The starting design was a 64-residue minibinder modelled against Streptomyces immediate-early protein 2, possibly a single domain of it.

Target: MPDYDALMPVIRIVHRTFLPPSEAWLRLTDWERHGAQVPLTRTIVTTAPPNGAGTVFTARTGVGRITFDDPMEVVLWQPPTPGAPGTPGLVRLEKRGRTVTGWAEIEVRPVPAGGSEVHWRESLRVRPLPRFLDPLVTAAGRVFFGRALRGLLRP

Starting binder: PPPPADTSGMSPEELARYRDRRRSELDDYRLEEEEAEKTPADRLAGILFFGLEYFGLAPLFFPQ

A model of the two together, with the target as the first chain:
């Protein structure tokens, strides 16, 4: 039986920034800042600092009792290191909710000419939705996560 | 949730770390309590709202 994750479409976004890798990494892994990029959304970190593997946070969208929670756990945490060449940063999140499942990876690659190249890869499935809607979910996700990524990196 | 610790005698750094841990702990309990209080209608409405945000339709119903 094929691996379920290998069959899911992957949303891939690449964004170039003037920020050095360490600064881009800090912005991209400040989980509370992610919620600020989406209307009526906040991120609630439920594990003690500092961030790292084992960090759990929930993206909550909505108001009052009319809310949707998207809990996530950091399962891989490799901050970028300086050097010539430096090493890229990599973080992997696994979605832990029942309605929306999947994963996200954020990679911060140093650019020799300066700045960073950020690669956002994400795969998600909305369990009540039939699989023939996957192209729509993927297309919408490119816009949704692309806007979030640009917001996190805005000077 | 667990009762607050005795903070007397903590340095400023120790107090800051305690406050961060306590906040995270309380947020976790609050999320669990709020989730347990939701009705099936609350849950459906929440999913639909997330869908509106995800597909870029929320501004048609909730100007921002």
């Amino acid at each position: 039986m094929p691996d379920y994750d290998a069959l899911m479409p992957v949303i891939r976004i690449v964004h170039r920034t003037f920020l050095p890798p360490s600064e881009a990494w800090l912005r991209l892994t400040d989980w509370e800042r992610h919620g600020a990029q989406v209307p009526l959304t906040r991120t609630i970190v439920t594990t003690a600092p500092p961030n790292g593997a084992g960090t759990v946070f929930t993206a909550r969208t909505g108001v009052g009792r009319i809310t949707f929670d998207d809990p996530m756990e950091v399962v891989l945490w490799q901050p970028p290191t300086p050097g010539a060449p430096g090493t890229p940063g990599l973080v992997r999140l696994e979605k832990r909710g029942r309605t929306v499942t999947g994963w996200a990876e954020i990679e911060v690659r140093p650019v020799p000419a300066g700045g960073s190249e950020v690669h956002w890869r994400e795969s998600l499935r909305v369990r009540p939705l039939p699989r023939f809607l996957d192209p729509l979910v993927t297309a919408a996700g490119r816009v949704f996560f692309g806007r979030a990524l640009r917001g996190l990196l805005r000077p | 949730p667990p009762p607050p610790a005795d903070t007397s005698g903590m340095s400023p750094e120790e107090l800051a770390r305690y406050r961060d841990r306590r906040r995270s702990e309380l947020d976790d309990y609050r999320l669990e309590e709020e989730e347990a209080e939701k009705t099936p209608a609350d849950r459906l409405a929440g999913i639909l709202f997330f869908g509106l945000e995800y597909f870029g339709l929320a501004p048609l119903f909730f100007p921002q």

The binder's first helix ran along target residues Ile44 to Pro49 and formed salt bridges with target Arg60 and Arg65. Its second helix set nonpolar and aromatic side chains against target Phe68 and a helical stretch from Leu136 to Phe145. All structures and outcomes were computed, with nothing measured in a laboratory. Each candidate carried replacements in the template, meaning the best binder so far, and was compared with it.

## Candidate 1

Isoleucine stood in place of Asp20, glutamine in place of Lys38 and isoleucine in place of Phe55. The originals contacted, respectively, target Pro49, Thr67 and the patch around Val137. This binder was predicted to bind more weakly than the template. No reliable pose emerged to explain why.

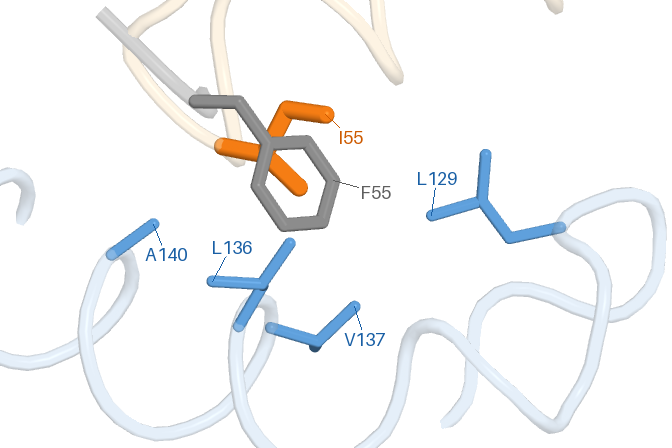
Isoleucine (orange) in place of Phe55 (gray), with target Leu136, Val137 and Ala140 (blue). Here and below, any dashes link polar atoms that lie close in one sampled model; a bond that most other predictions lack is treated as absent in the text.

## Candidate 2

Arginine went in place of Ser24, which hydrogen-bonded to target Thr47, and alanine in place of both Asp27, against target Ile44, and Gly46, which grazed target Ile66 to Phe68. Modelled affinity was far lower. The pose was uncertain, though a methyl group at binder position 46 might have crowded the target.

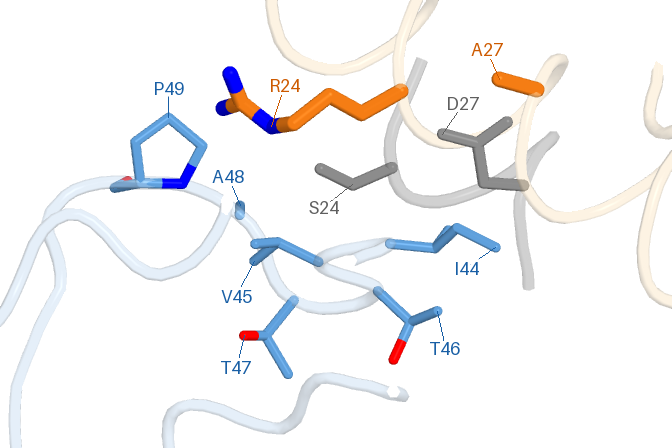
Arginine and alanine in place of Ser24 and Asp27, overlaid on the template's pose beside target Ile44 to Pro49.

## Candidate 3

This candidate had arginine in place of Asp28, which rested on target Thr46. Predicted binding rose, and it became the template. Arginine rested on the same threonine, so the contacts did not explain why reversing the charge helped.

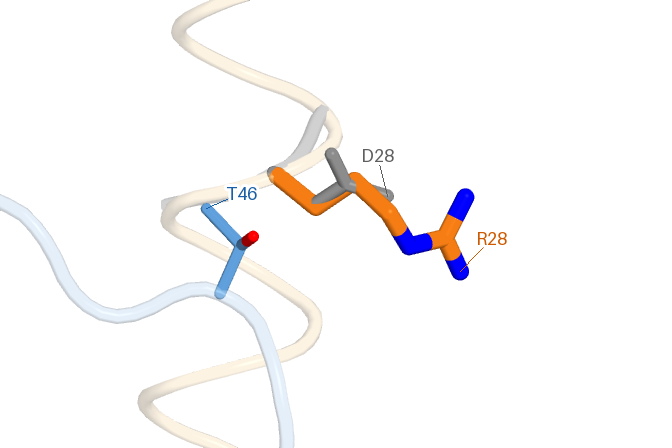
Arginine in place of Asp28, with target Thr46.

## Candidate 4

Alanine came in place of Lys38, lysine in place of Glu53 and methionine in place of Tyr54. The originals met target Thr67, Pro39 and the helix around Gly141, respectively. Affinity was expected to decrease sharply. No dependable pose resulted, but methionine lacks tyrosine's ring and hydrogen-bonding hydroxyl, one possible cost among several.

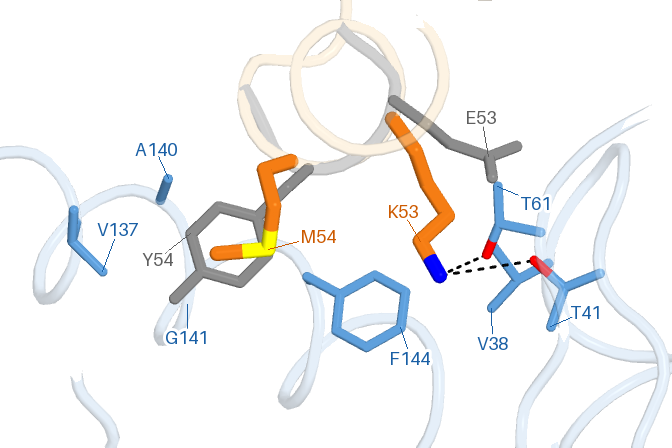
Methionine and lysine in place of Tyr54 and Glu53, with target Thr61, Val137 and Phe144.

## Candidate 5

The replacements were methionine in place of Asp20, tyrosine in place of Asp42 and tryptophan in place of Tyr54. The aspartates met target Pro49 and Arg65, while Tyr54 hydrogen-bonded to the backbone of target Val137 and Gly141. This binder was computed to bind far more weakly. Its placement was unresolved; losing those hydrogen bonds or Asp42's salt bridge may have contributed.

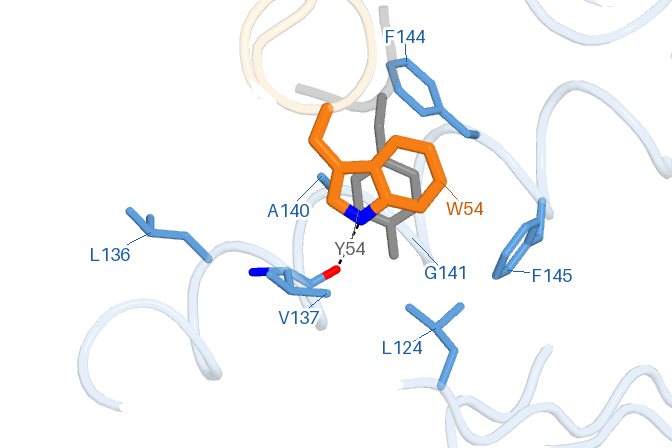
Tryptophan in place of Tyr54, with target Val137, Gly141 and Phe144.

## Candidate 6

Asparagine went in place of Ser24, which lay on target Thr46 and Thr47, and alanine in place of Asp27, on target Ile44. Predicted affinity was higher, and both replacements entered the template. Asparagine kept the hydrogen bond to the backbone of target Thr47 and also reached Val45. Alanine only brushed the target, and binder Arg30 no longer sat near target Arg42. Either added packing or reduced repulsion could have helped.

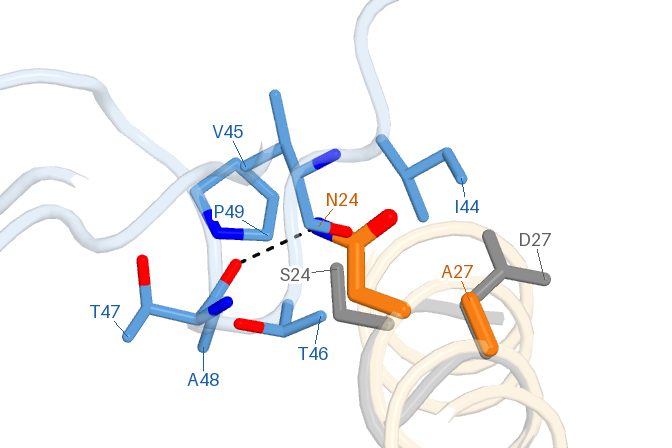
Asparagine and alanine in place of Ser24 and Asp27, with target Ile44 to Pro49.

## Candidate 7

Histidine stood in place of Phe55, which covered target Leu136, Val137 and Ala140. Computed binding dropped steeply. Histidine found no stable contact, and neighbouring Tyr54 lost its hold on target Val137. This nonpolar patch probably suited a polar ring poorly.

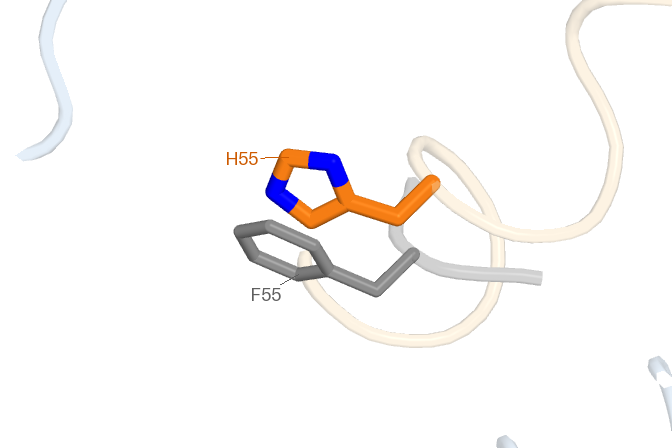
Histidine in place of Phe55, with the old binder overlaid on the new pose.

## Candidate 8

Aspartate came in place of Asn24, tyrosine in place of Glu35 and asparagine in place of Glu53. Asn24 had touched target Val45 to Thr47, Glu35 lay near target Asp69, and Glu53 met target Pro39 and Thr61. Affinity was expected to fall greatly. Without a trustworthy pose, the cause remained open.

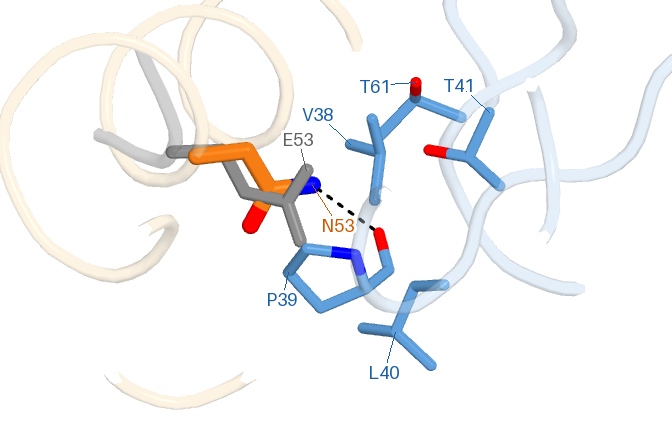
Asparagine in place of Glu53, with target Pro39 and Thr61.

## Candidate 9

This candidate had glutamate in place of Asn24, beside target Val45 to Thr47, and serine in place of Phe49, against target Leu40, Thr61 and Gly62. It was predicted to bind far more weakly. The pose was unsettled; lost nonpolar bulk or another acid at binder position 24 may have been responsible.

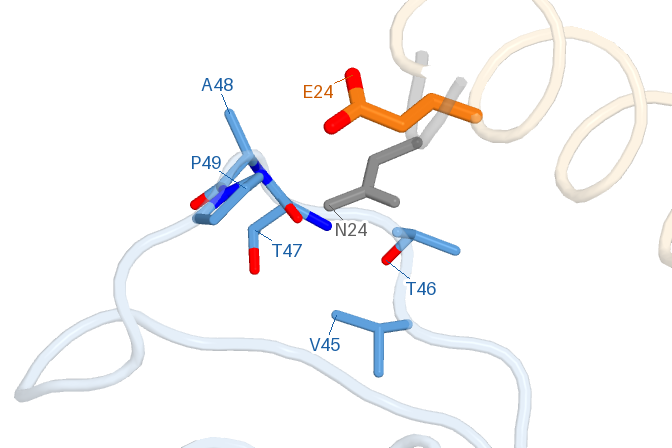
Glutamate in place of Asn24, with target Val45 to Pro49.

## Candidate 10

Isoleucine went in place of Leu31, on target Ile44, and arginine in place of Glu53, on target Pro39 and Thr61. Modelled affinity was much lower. Isoleucine retained its partner, and arginine hydrogen-bonded to target Thr41 and Thr61 and reached Phe144. However, binder Tyr54 and Phe55 lost some packing against the target helix, which perhaps outweighed the new bonds.

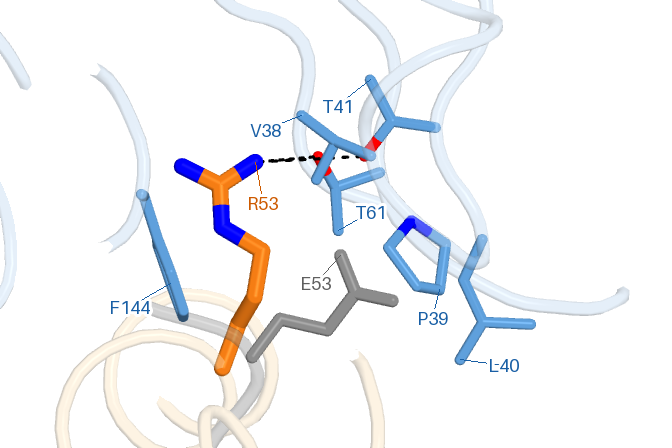
Arginine in place of Glu53, with target Thr41, Thr61 and Phe144.

## Candidate 11

Phenylalanine stood in place of Leu31, which leaned on target Ile44. Predicted binding dropped sharply. The ring additionally reached target Thr58 and Arg60, and new salt bridges formed, but the binder lost contacts with target Val45, Ala48 and Pro49. The extra bulk may have levered the first helix out of position.

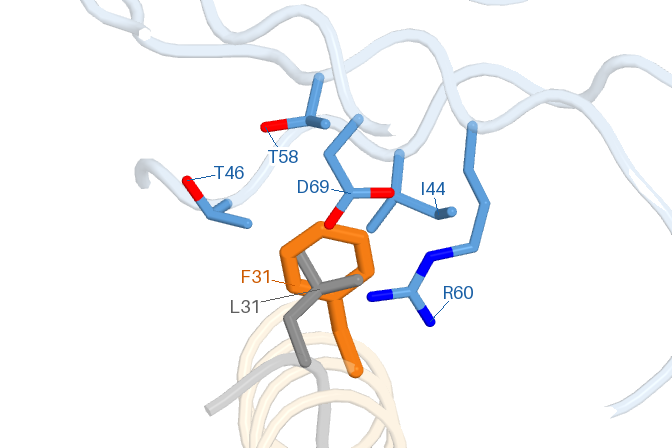
Phenylalanine in place of Leu31, with target Ile44, Thr58 and Arg60.

## Candidate 12

Leucine came in place of Ala27, serine in place of Arg28 and aspartate in place of Glu34. Ala27 had skimmed target Ile44 to Thr46, Arg28 rested on target Thr46, and Glu34 paired with target Arg60. Affinity was expected to decrease greatly. Leucine met target Ile44 and aspartate kept the salt bridge, but serine scarcely reached target Thr46 and binder Asn24 left target Val45. A looser fit along this strand was a plausible cause.

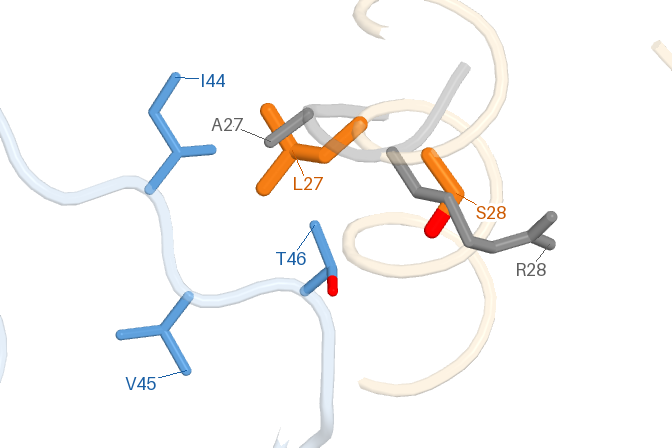
Leucine and serine in place of Ala27 and Arg28, with target Ile44 to Thr46.

## Candidate 13

The replacements were arginine in place of Asn24, glutamate in place of Asp42 and leucine in place of Phe49. The originals touched the target around Thr46, Arg65 and Thr61, respectively. This binder was predicted to bind about as strongly as the template, which was retained. Arginine hydrogen-bonded to the backbone of target Val45, glutamate formed a salt bridge with target Arg65, and leucine touched only target Gly62. Polar gains may have offset lost packing.

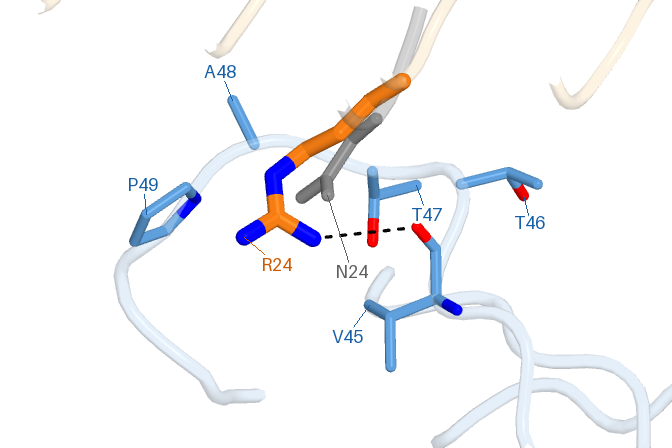
Arginine in place of Asn24, with target Val45 to Pro49.

## Candidate 14

Tyrosine went in place of Gly46, which lightly touched target Ile66, Thr67 and Phe68. Computed affinity was far lower. No convincing pose appeared, possibly because the helix passed too near the target to admit a ring.

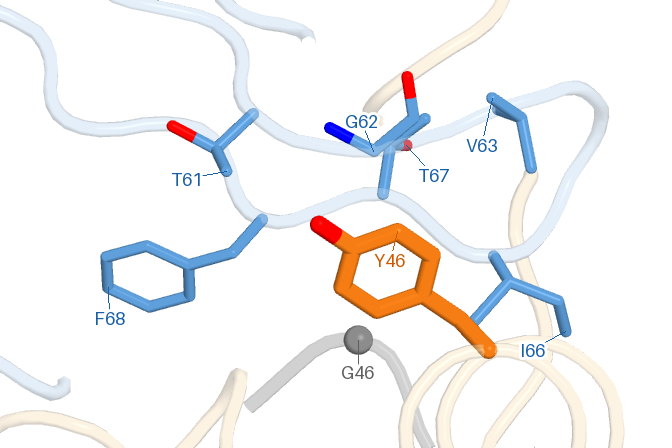
Tyrosine in place of Gly46, overlaid on the template's pose beside target Ile66 to Phe68.

## Candidate 15

Tyrosine stood in place of Arg23, which grazed target Glu32, and tryptophan in place of Tyr54, seated against the target helix. Modelled binding dropped steeply. The new tyrosine remained peripheral, while tryptophan kept much of the packing but lost the hydrogen bonds to target Val137 and Gly141. That loss seemed the likelier cause, although it was not isolated.

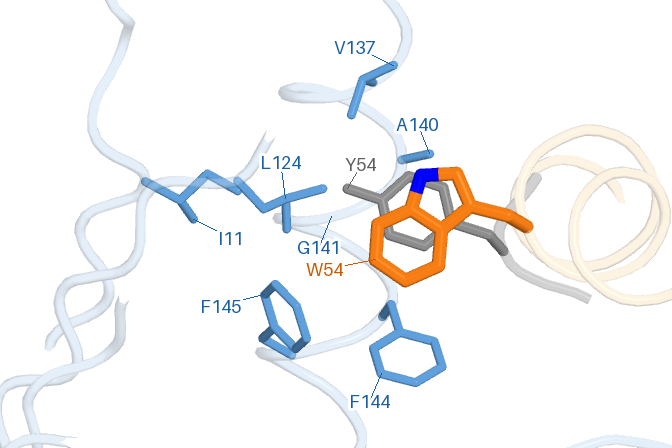
Tryptophan in place of Tyr54, with target Leu124, Val137, Gly141 and Phe145.

## Candidate 16

Arginine came in place of Glu34, the salt-bridge partner of target Arg60, and alanine in place of Asp42, against target Arg65. Affinity was expected to fall sharply. The pose was unreliable, but removing acids and adding positive charge near these arginines probably spoiled the charge match.

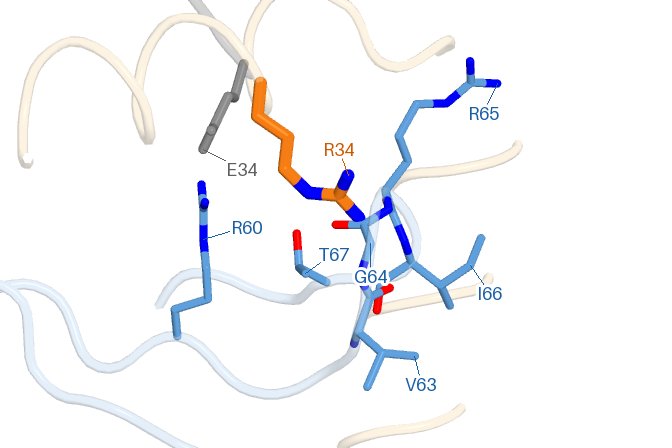
Arginine in place of Glu34, overlaid on the template's pose with target Arg60 and Arg65.

## Candidate 17

Alanine went in place of Asp20, phenylalanine in place of Ile47 and isoleucine in place of Gly51. Asp20 had touched target Pro49, Ile47 met target Phe68 and Thr99, and Gly51 had no consistent partner. This binder was predicted to bind more strongly and became the template. Phenylalanine kept the old contacts and extended to target Val126 and Pro128, while binder Phe50 gained target Val100. Isoleucine brushed target Val126 and Leu129, and alanine hardly reached target Pro49. Broader nonpolar coverage probably helped, though no replacement was tested alone.

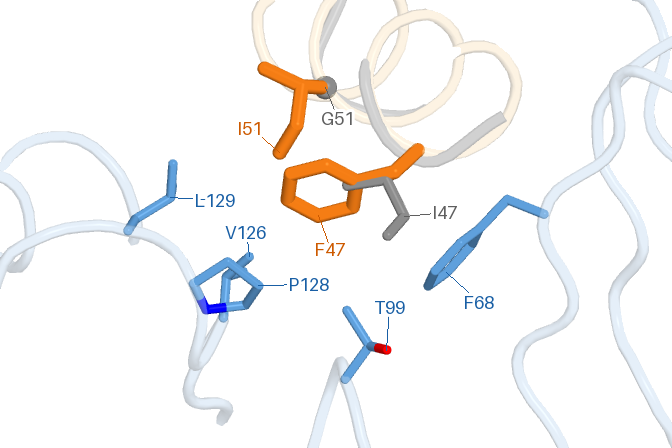
Phenylalanine and isoleucine in place of Ile47 and Gly51, with target Phe68, Val126, Pro128 and Leu129.

## The design and its target

Candidate 17 was the best overall, with predicted binding far stronger than the start's. It carried the replacements Ala20, Asn24, Ala27, Arg28, Phe47 and Ile51.

Final binder: PPPPADTSGMSPEELARYRARRRNELARYRLEEEEAEKTPADRLAGFLFFILEYFGLAPLFFPQ

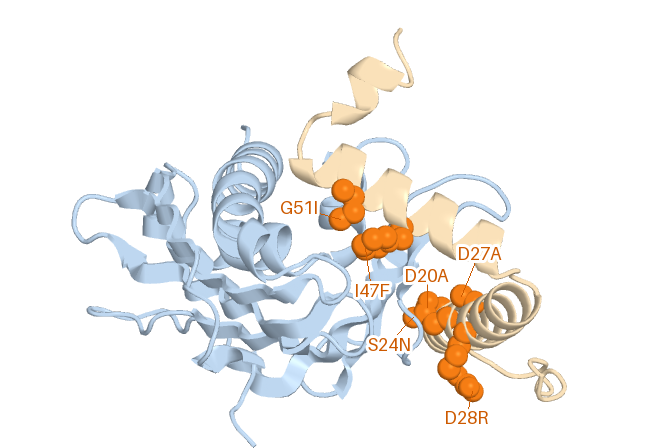
The final complex, with the target pale blue, the binder pale orange and side chains differing from the start as orange spheres.

The predictions favored an aromatic face on the binder's second helix: Phe47 and Phe50 around target Phe68, Phe55 on the nonpolar helical patch, and Tyr54 both packing and hydrogen-bonding to the target backbone. Glycine suited binder position 46, and position 49 appeared to prefer a nonpolar side chain. Along the first helix they favored Asn24 together with a small Ala27, Arg28 against target Thr46, and Leu31 against target Ile44. Acids at binder positions 34, 37 and 42 complemented target Arg60 and Arg65.

The clearest things to avoid in the binder, each modelled alone, were phenylalanine at 31, tyrosine at 46 and histidine at 55. Acids at 24, arginine at 34 and replacements of Lys38, Glu53 or Tyr54 were also disfavored, though tried only in combinations. Overall, the predictions favored added contacts that left both helices seated.